Designing an antibody against a halobacterial output domain

The target is a Halobacterial output domain-containing protein from Natrialbaceae, possibly a single domain of it: MTNTDPRSPAERMDSFAAEVDTLDGAAATSHDREVSVTVVEKESNLSVDLRSVFETATRYGMVAFDGDAASNKAELHFKPADVVFDGDYDV

The starting antibody Fv has heavy (HC) and light (LC) chains, each numbered sequentially: VH: QVQLVQSGAEVKKPGSSVKVSCKASGGSFNYQTISWVRQAPGQGLEYLGYIFPNVDKTNYNEKFKGRVTITADKSTSTAYMELSSLRSEDTAVYYCARAGSYSASGGGPFDVWGQGTMVTVSS VL: DVVMTQSPLSLPVTLGQPASISCRSSQSVDDSLGYTDLNWFQQRPGQSPRRLIYKISNRDSGVPDRFSGSGSGTDFTLKISRVEAEDVGVYYCMQALFKKFTFGQGTKLEIK

Every structure here is computed, and every binding outcome is inferred from those models rather than measured.

1. What does HC F52→Y + LC F98→W do for a starting design with no reliable pose on the target? It is predicted to diminish binding. The variant cannot be placed reliably either, so contacts offer no explanation. The starting design remains the template, the best design so far.

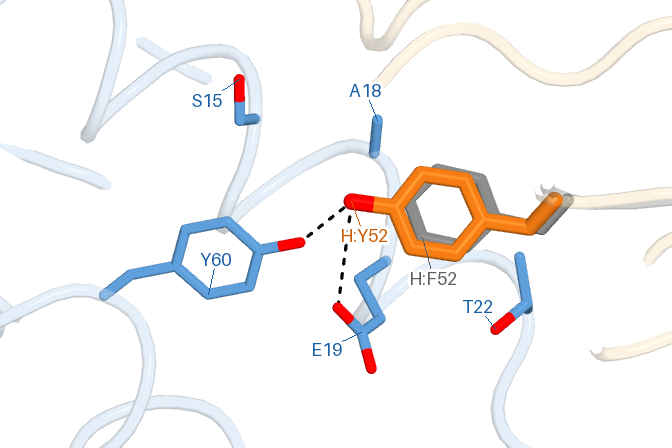
HC F52→Y near target S15, A18, E19, T22 and Y60, with the old side chain gray, the new one orange and the target blue. The close-ups each come from a single predicted structure, whose polar contacts are dashed; some don't hold up in repeat predictions, and the text doesn't count them.

2. What about HC K57→R, where the lysine has no dependable contacts? This replacement is predicted to boost binding greatly and joins the template. The arginine rests against target T22 and hydrogen-bonds to it, despite the like charge of target R59 nearby. Its broad guanidinium group, rich in hydrogen-bond donors, may help settle the pose.

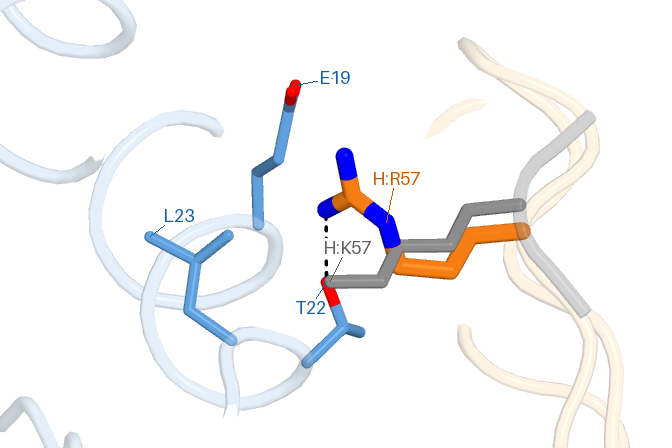
HC K57→R near target E19, T22 and L23.

3. How does LC S32→I + LC A96→R fare, when the serine grazes target T38, V40 and K73 and the alanine has no steady partner? A boost in binding is predicted, and both replacements are kept. The isoleucine lies against target A26 and A27, and the arginine forms a salt bridge with target D21. Either nonpolar packing or charge pairing could be responsible.

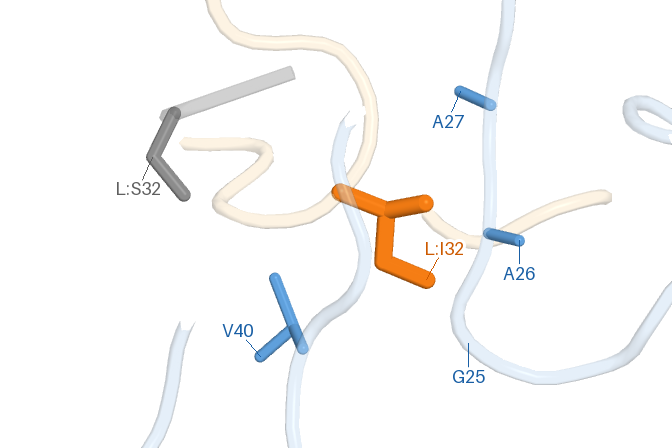
LC S32→I near target G25, A26, A27 and V40, with the old binder overlaid on the new pose.

4. What comes of HC G107→Q + LC G34→D, replacing two glycines without steady target contacts? The variant is predicted to boost binding and becomes the template. Neither new residue finds a stable partner, so the effect may be indirect. The pose shifts: the LC I32 backbone hydrogen-bonds to target K73 and LC F98 meets target G25 and A26, while LC K99 loses hydrogen bonds to the target backbone.

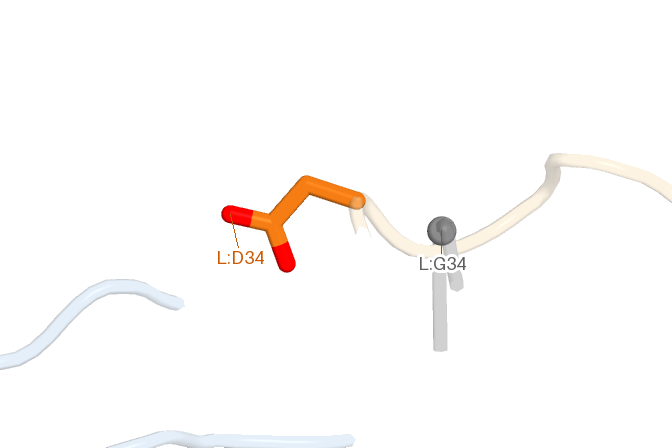
LC G34→D, with the old binder overlaid on the new pose and no target residue close enough to draw.

5. What happens with HC V55→K, where the valine leans on target E19? Binding is predicted to diminish. The lysine still touches E19 but sits near target R59, and HC N54 loses its hydrogen bond to target Y60. Repulsion between the positive charges is a likely cause.

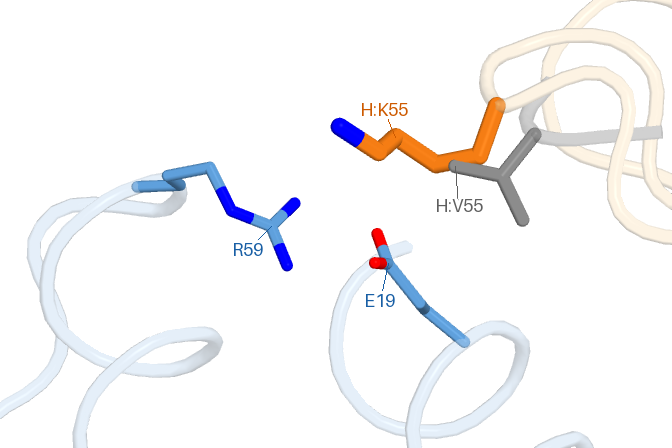
HC V55→K near target E19 and R59.

6. How does HC R57→K + LC K99→N compare? In the template, HC R57 now has a salt bridge to target E19 besides its hold on T22, while LC K99 touches target T22 and pairs with D24. The variant is predicted to diminish binding sharply. HC K57 retains contact with target T22, bonding to its backbone, but the asparagine only skims target D21 and T22. The missing salt bridges probably matter.

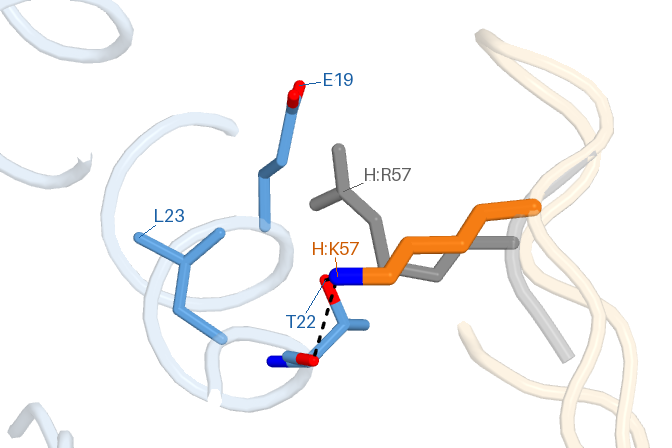
HC R57→K near target E19, T22 and L23.

7. What if those same partners of target E19, T22 and D24 undergo HC R57→T + LC K99→Y? The prediction is greatly diminished binding. The threonine hardly reaches target T22, and the tyrosine lies against target D21 and T22. A new hydrogen bond from HC Y50 to the target T22 backbone apparently cannot make up for the lost charge pairs.

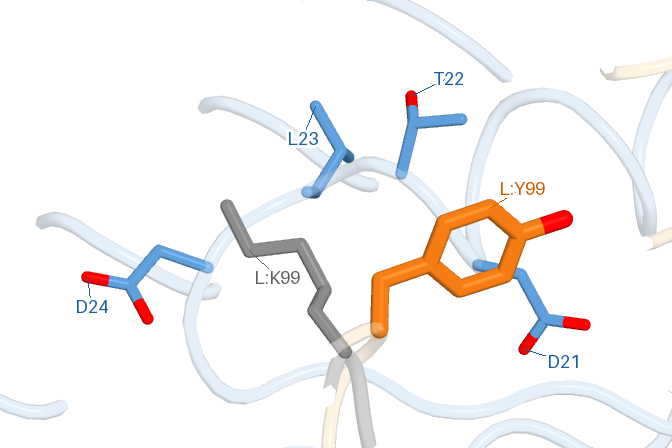
LC K99→Y near target D21, T22, L23 and D24.

8. What does HC S101→V + LC D31→S change, given that the serine hydrogen-bonds to target D21 and the A17 backbone, and the aspartate brushes target K73? Predicted binding is about the same, so the template stays. The valine nestles against target A17, A18 and D21, while LC S31 has no steady contact. Added packing, including HC A104 on target H31 and D32, may offset the lost hydrogen bonds and a lost bridge between LC K99 and target D24.

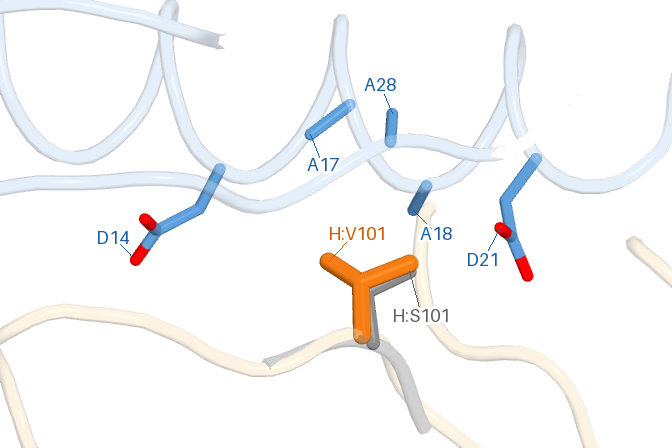
HC S101→V near target D14, A17, A18, D21 and A28.

9. Does LC L97→D matter, at a leucine with no lasting target contact? Binding is predicted to hold roughly level, and the replacement is not kept. The aspartate forms a salt bridge with target K42, and LC I32 gains contact with target V40. The cost of stripping water from the charges may cancel the gain.

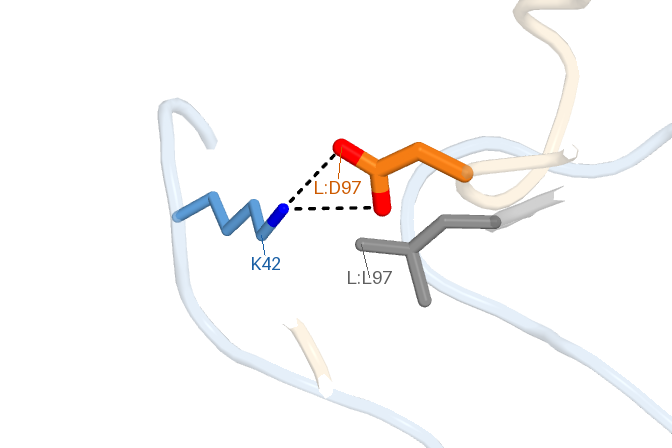
LC L97→D near target K42.

10. What follows from HC R57→K + HC S103→R, where the arginine holds target E19 and T22 and the serine grazes target D14 and S30? Together they are predicted to diminish binding greatly. HC R103 touches target D14, while the lysine has only a hydrogen bond to the target T22 backbone. The pose shifts and light-chain contacts rearrange. Losing the bridge to target E19 may contribute, though the replacements are not separated here.

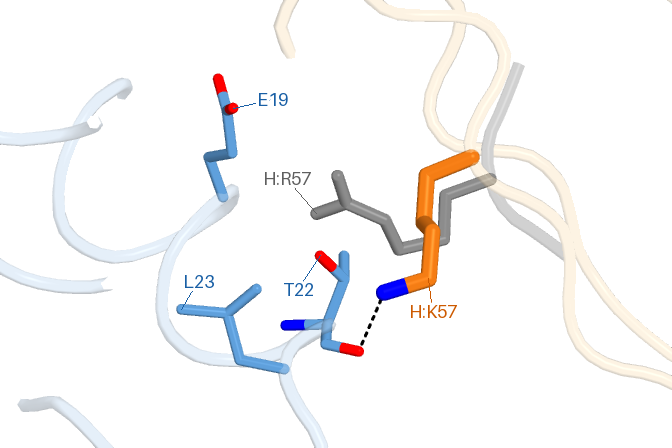
HC R57→K beside target E19, T22 and L23.

11. How about HC F52→S + LC F98→G? The first ring sits against target A18, E19 and T22, and the second covers target G25, A26, A27 and V40. Binding is predicted to diminish steeply, and no reliable pose remains. Serine and glycine presumably cannot fill the space the rings leave.

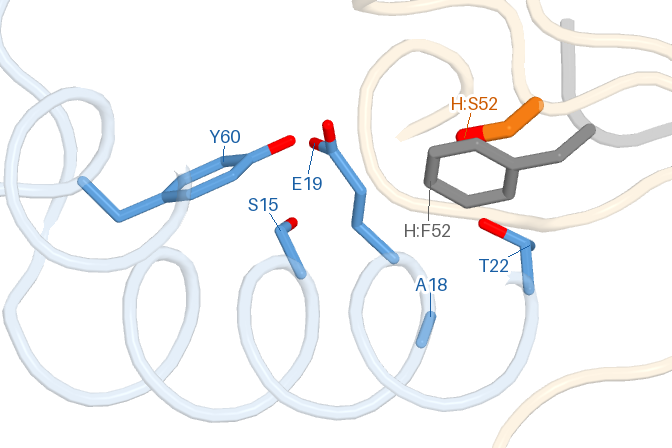
HC F52→S near target S15, A18, E19, T22 and Y60.

12. What is the effect of HC F52→Y + LC K99→N, changing the ring on target A18, E19 and T22 and the lysine paired with target D24? The pair is predicted to diminish binding. The tyrosine preserves the packing and adds hydrogen bonds to target Y60 and the S15 backbone, while the asparagine simply rests on target D21. The lost salt bridge may outweigh those bonds, or the hydroxyl may carry its own cost.

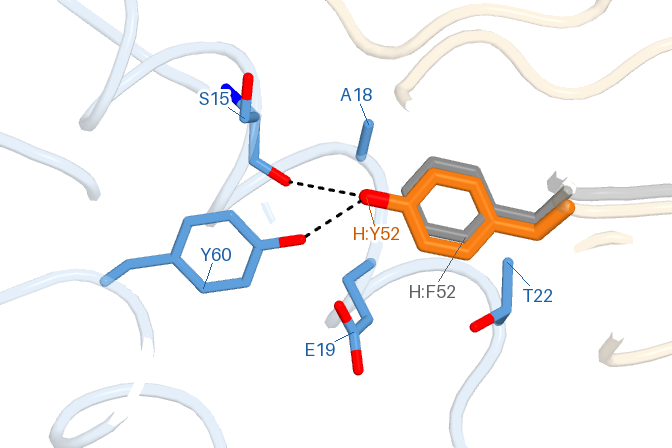
HC F52→Y beside target S15, A18, E19, T22 and Y60.

13. Where does HC Y50→T + HC Y102→F lead, when HC Y50 touches target T22 and HC Y102 bonds backbone to backbone with target S30? It is predicted to diminish binding substantially. The threonine has no steady contact, the phenylalanine scarcely meets target D14, and the shifted pose loses hydrogen bonds to target Y60 and A17. Either tyrosine may help position the heavy-chain loops.

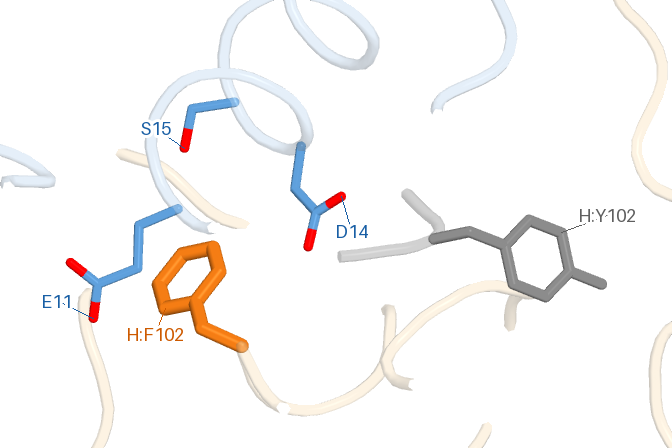
HC Y102→F near target E11, D14 and S15, with the old binder overlaid on the new pose.

14. What of HC V55→A + HC R57→K, at two residues that contact target E19? Diminished binding is predicted. The alanine is almost out of reach of E19, and the lysine hydrogen-bonds to target T22 without bridging to E19. A looser grip on that glutamate could explain the result, as could the lost bond between HC N54 and target Y60.

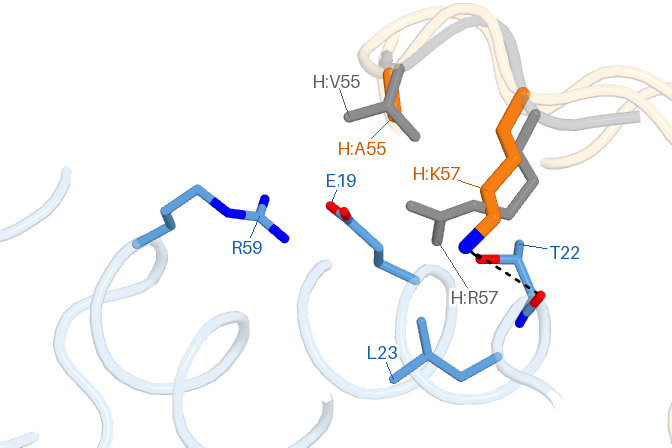
HC V55→A + HC R57→K near target E19, T22, L23 and R59.

15. How does HC R57→K + LC I32→S turn out, with the arginine engaging target E19 and T22 and the isoleucine backbone bonded to target K73? The variant is predicted to diminish binding strongly. The lysine stays on target T22 without the E19 bridge, the serine has no stable partner, and LC F98 leaves target A27. This fits lysine being a poor substitute for HC R57, though both replacements may contribute.

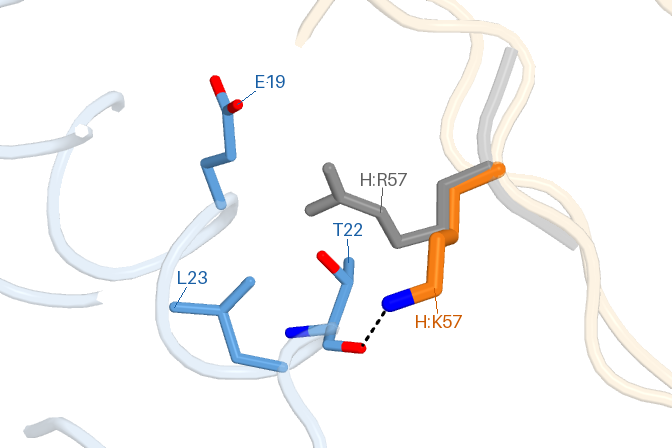
HC R57→K alongside target E19, T22 and L23.

16. What results from HC S103→R + LC K99→Q, replacing a serine that skims target D14 and S30 and a lysine on target T22 and D24? Predicted binding is essentially unchanged, and the template stands. The arginine forms a salt bridge with target D14, and the glutamine hydrogen-bonds to the target backbone at D21, L23, G25 and A26. These gains may balance the lost bridge to target D24.

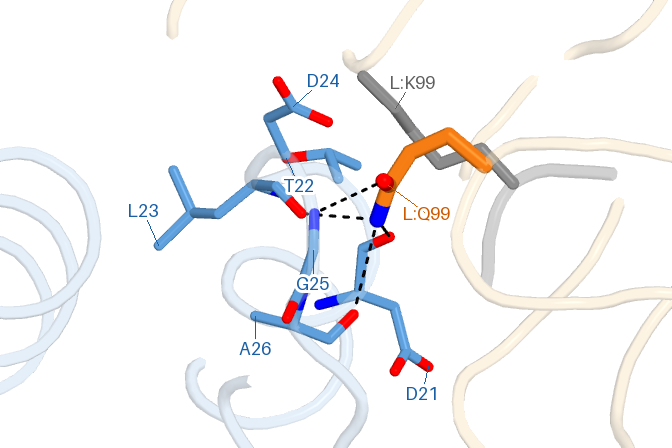
LC K99→Q near target D21 through A26.

17. What does HC A99→R + LC L97→D do, at two positions lacking steady target contacts? It is predicted to boost binding and becomes the template. The arginine lies on target A18 and pairs with D21, while the aspartate pairs with target K42. The pose shifts, bringing HC S101 and HC Y102 onto target D14 as HC V55 leaves target E19. Since LC L97→D alone made little difference, the arginine probably drives the gain, by itself or with the aspartate.

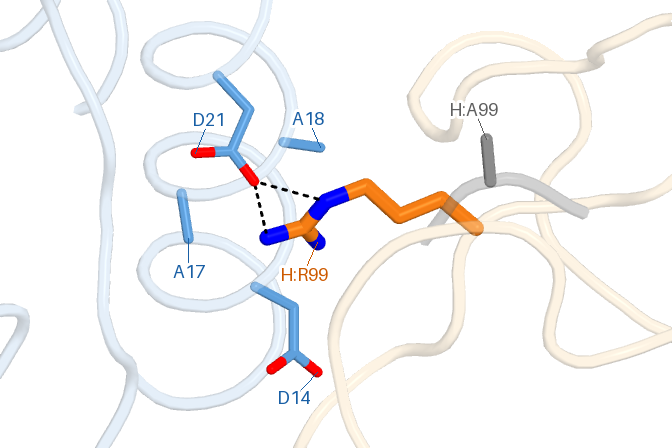
HC A99→R near target D14, A17, A18 and D21.

Variant 17 is the best overall, combining HC K57→R + HC A99→R + HC G107→Q + LC S32→I + LC G34→D + LC A96→R + LC L97→D. Its interface is confidently modelled, and these replacements are predicted to boost binding greatly over the start.

Its sequence is: VH: QVQLVQSGAEVKKPGSSVKVSCKASGGSFNYQTISWVRQAPGQGLEYLGYIFPNVDRTNYNEKFKGRVTITADKSTSTAYMELSSLRSEDTAVYYCARRGSYSASGQGPFDVWGQGTMVTVSS VL: DVVMTQSPLSLPVTLGQPASISCRSSQSVDDILDYTDLNWFQQRPGQSPRRLIYKISNRDSGVPDRFSGSGSGTDFTLKISRVEAEDVGVYYCMQRDFKKFTFGQGTKLEIK

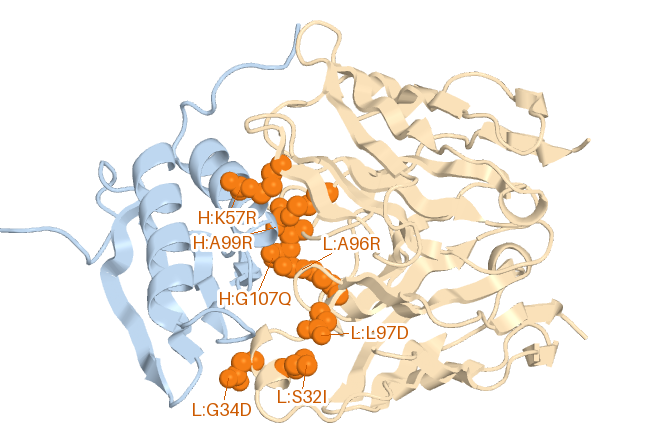
The final complex, with the target pale blue, the binder pale orange and side chains that differ from the start as orange spheres.

So what does this target want? The predictions favor positive side chains facing its acidic stretch: HC R57 at target E19, HC R99 and LC R96 at target D21, and LC K99 at target D24. Arginine at HC 57 has the clearest support, while glutamine at LC 99 is tolerated alongside HC R103. Acidic LC D34 and LC D97 complement target K73 and K42, though neither shows a benefit by itself.

Aromatic rings supply much of the modelled packing. HC Y50 and HC F52 sit by target T22, LC F98 covers target G25 through A27 and V40, HC Y31 meets target D5, P6, S15 and Y60, and HC Y102 lies along target S30 through D32. The predictions disfavor lysine at HC 55 or HC 57, and combinations that shrink the rings at HC 50, HC 52 or LC 98 or give up salt bridges without compensation.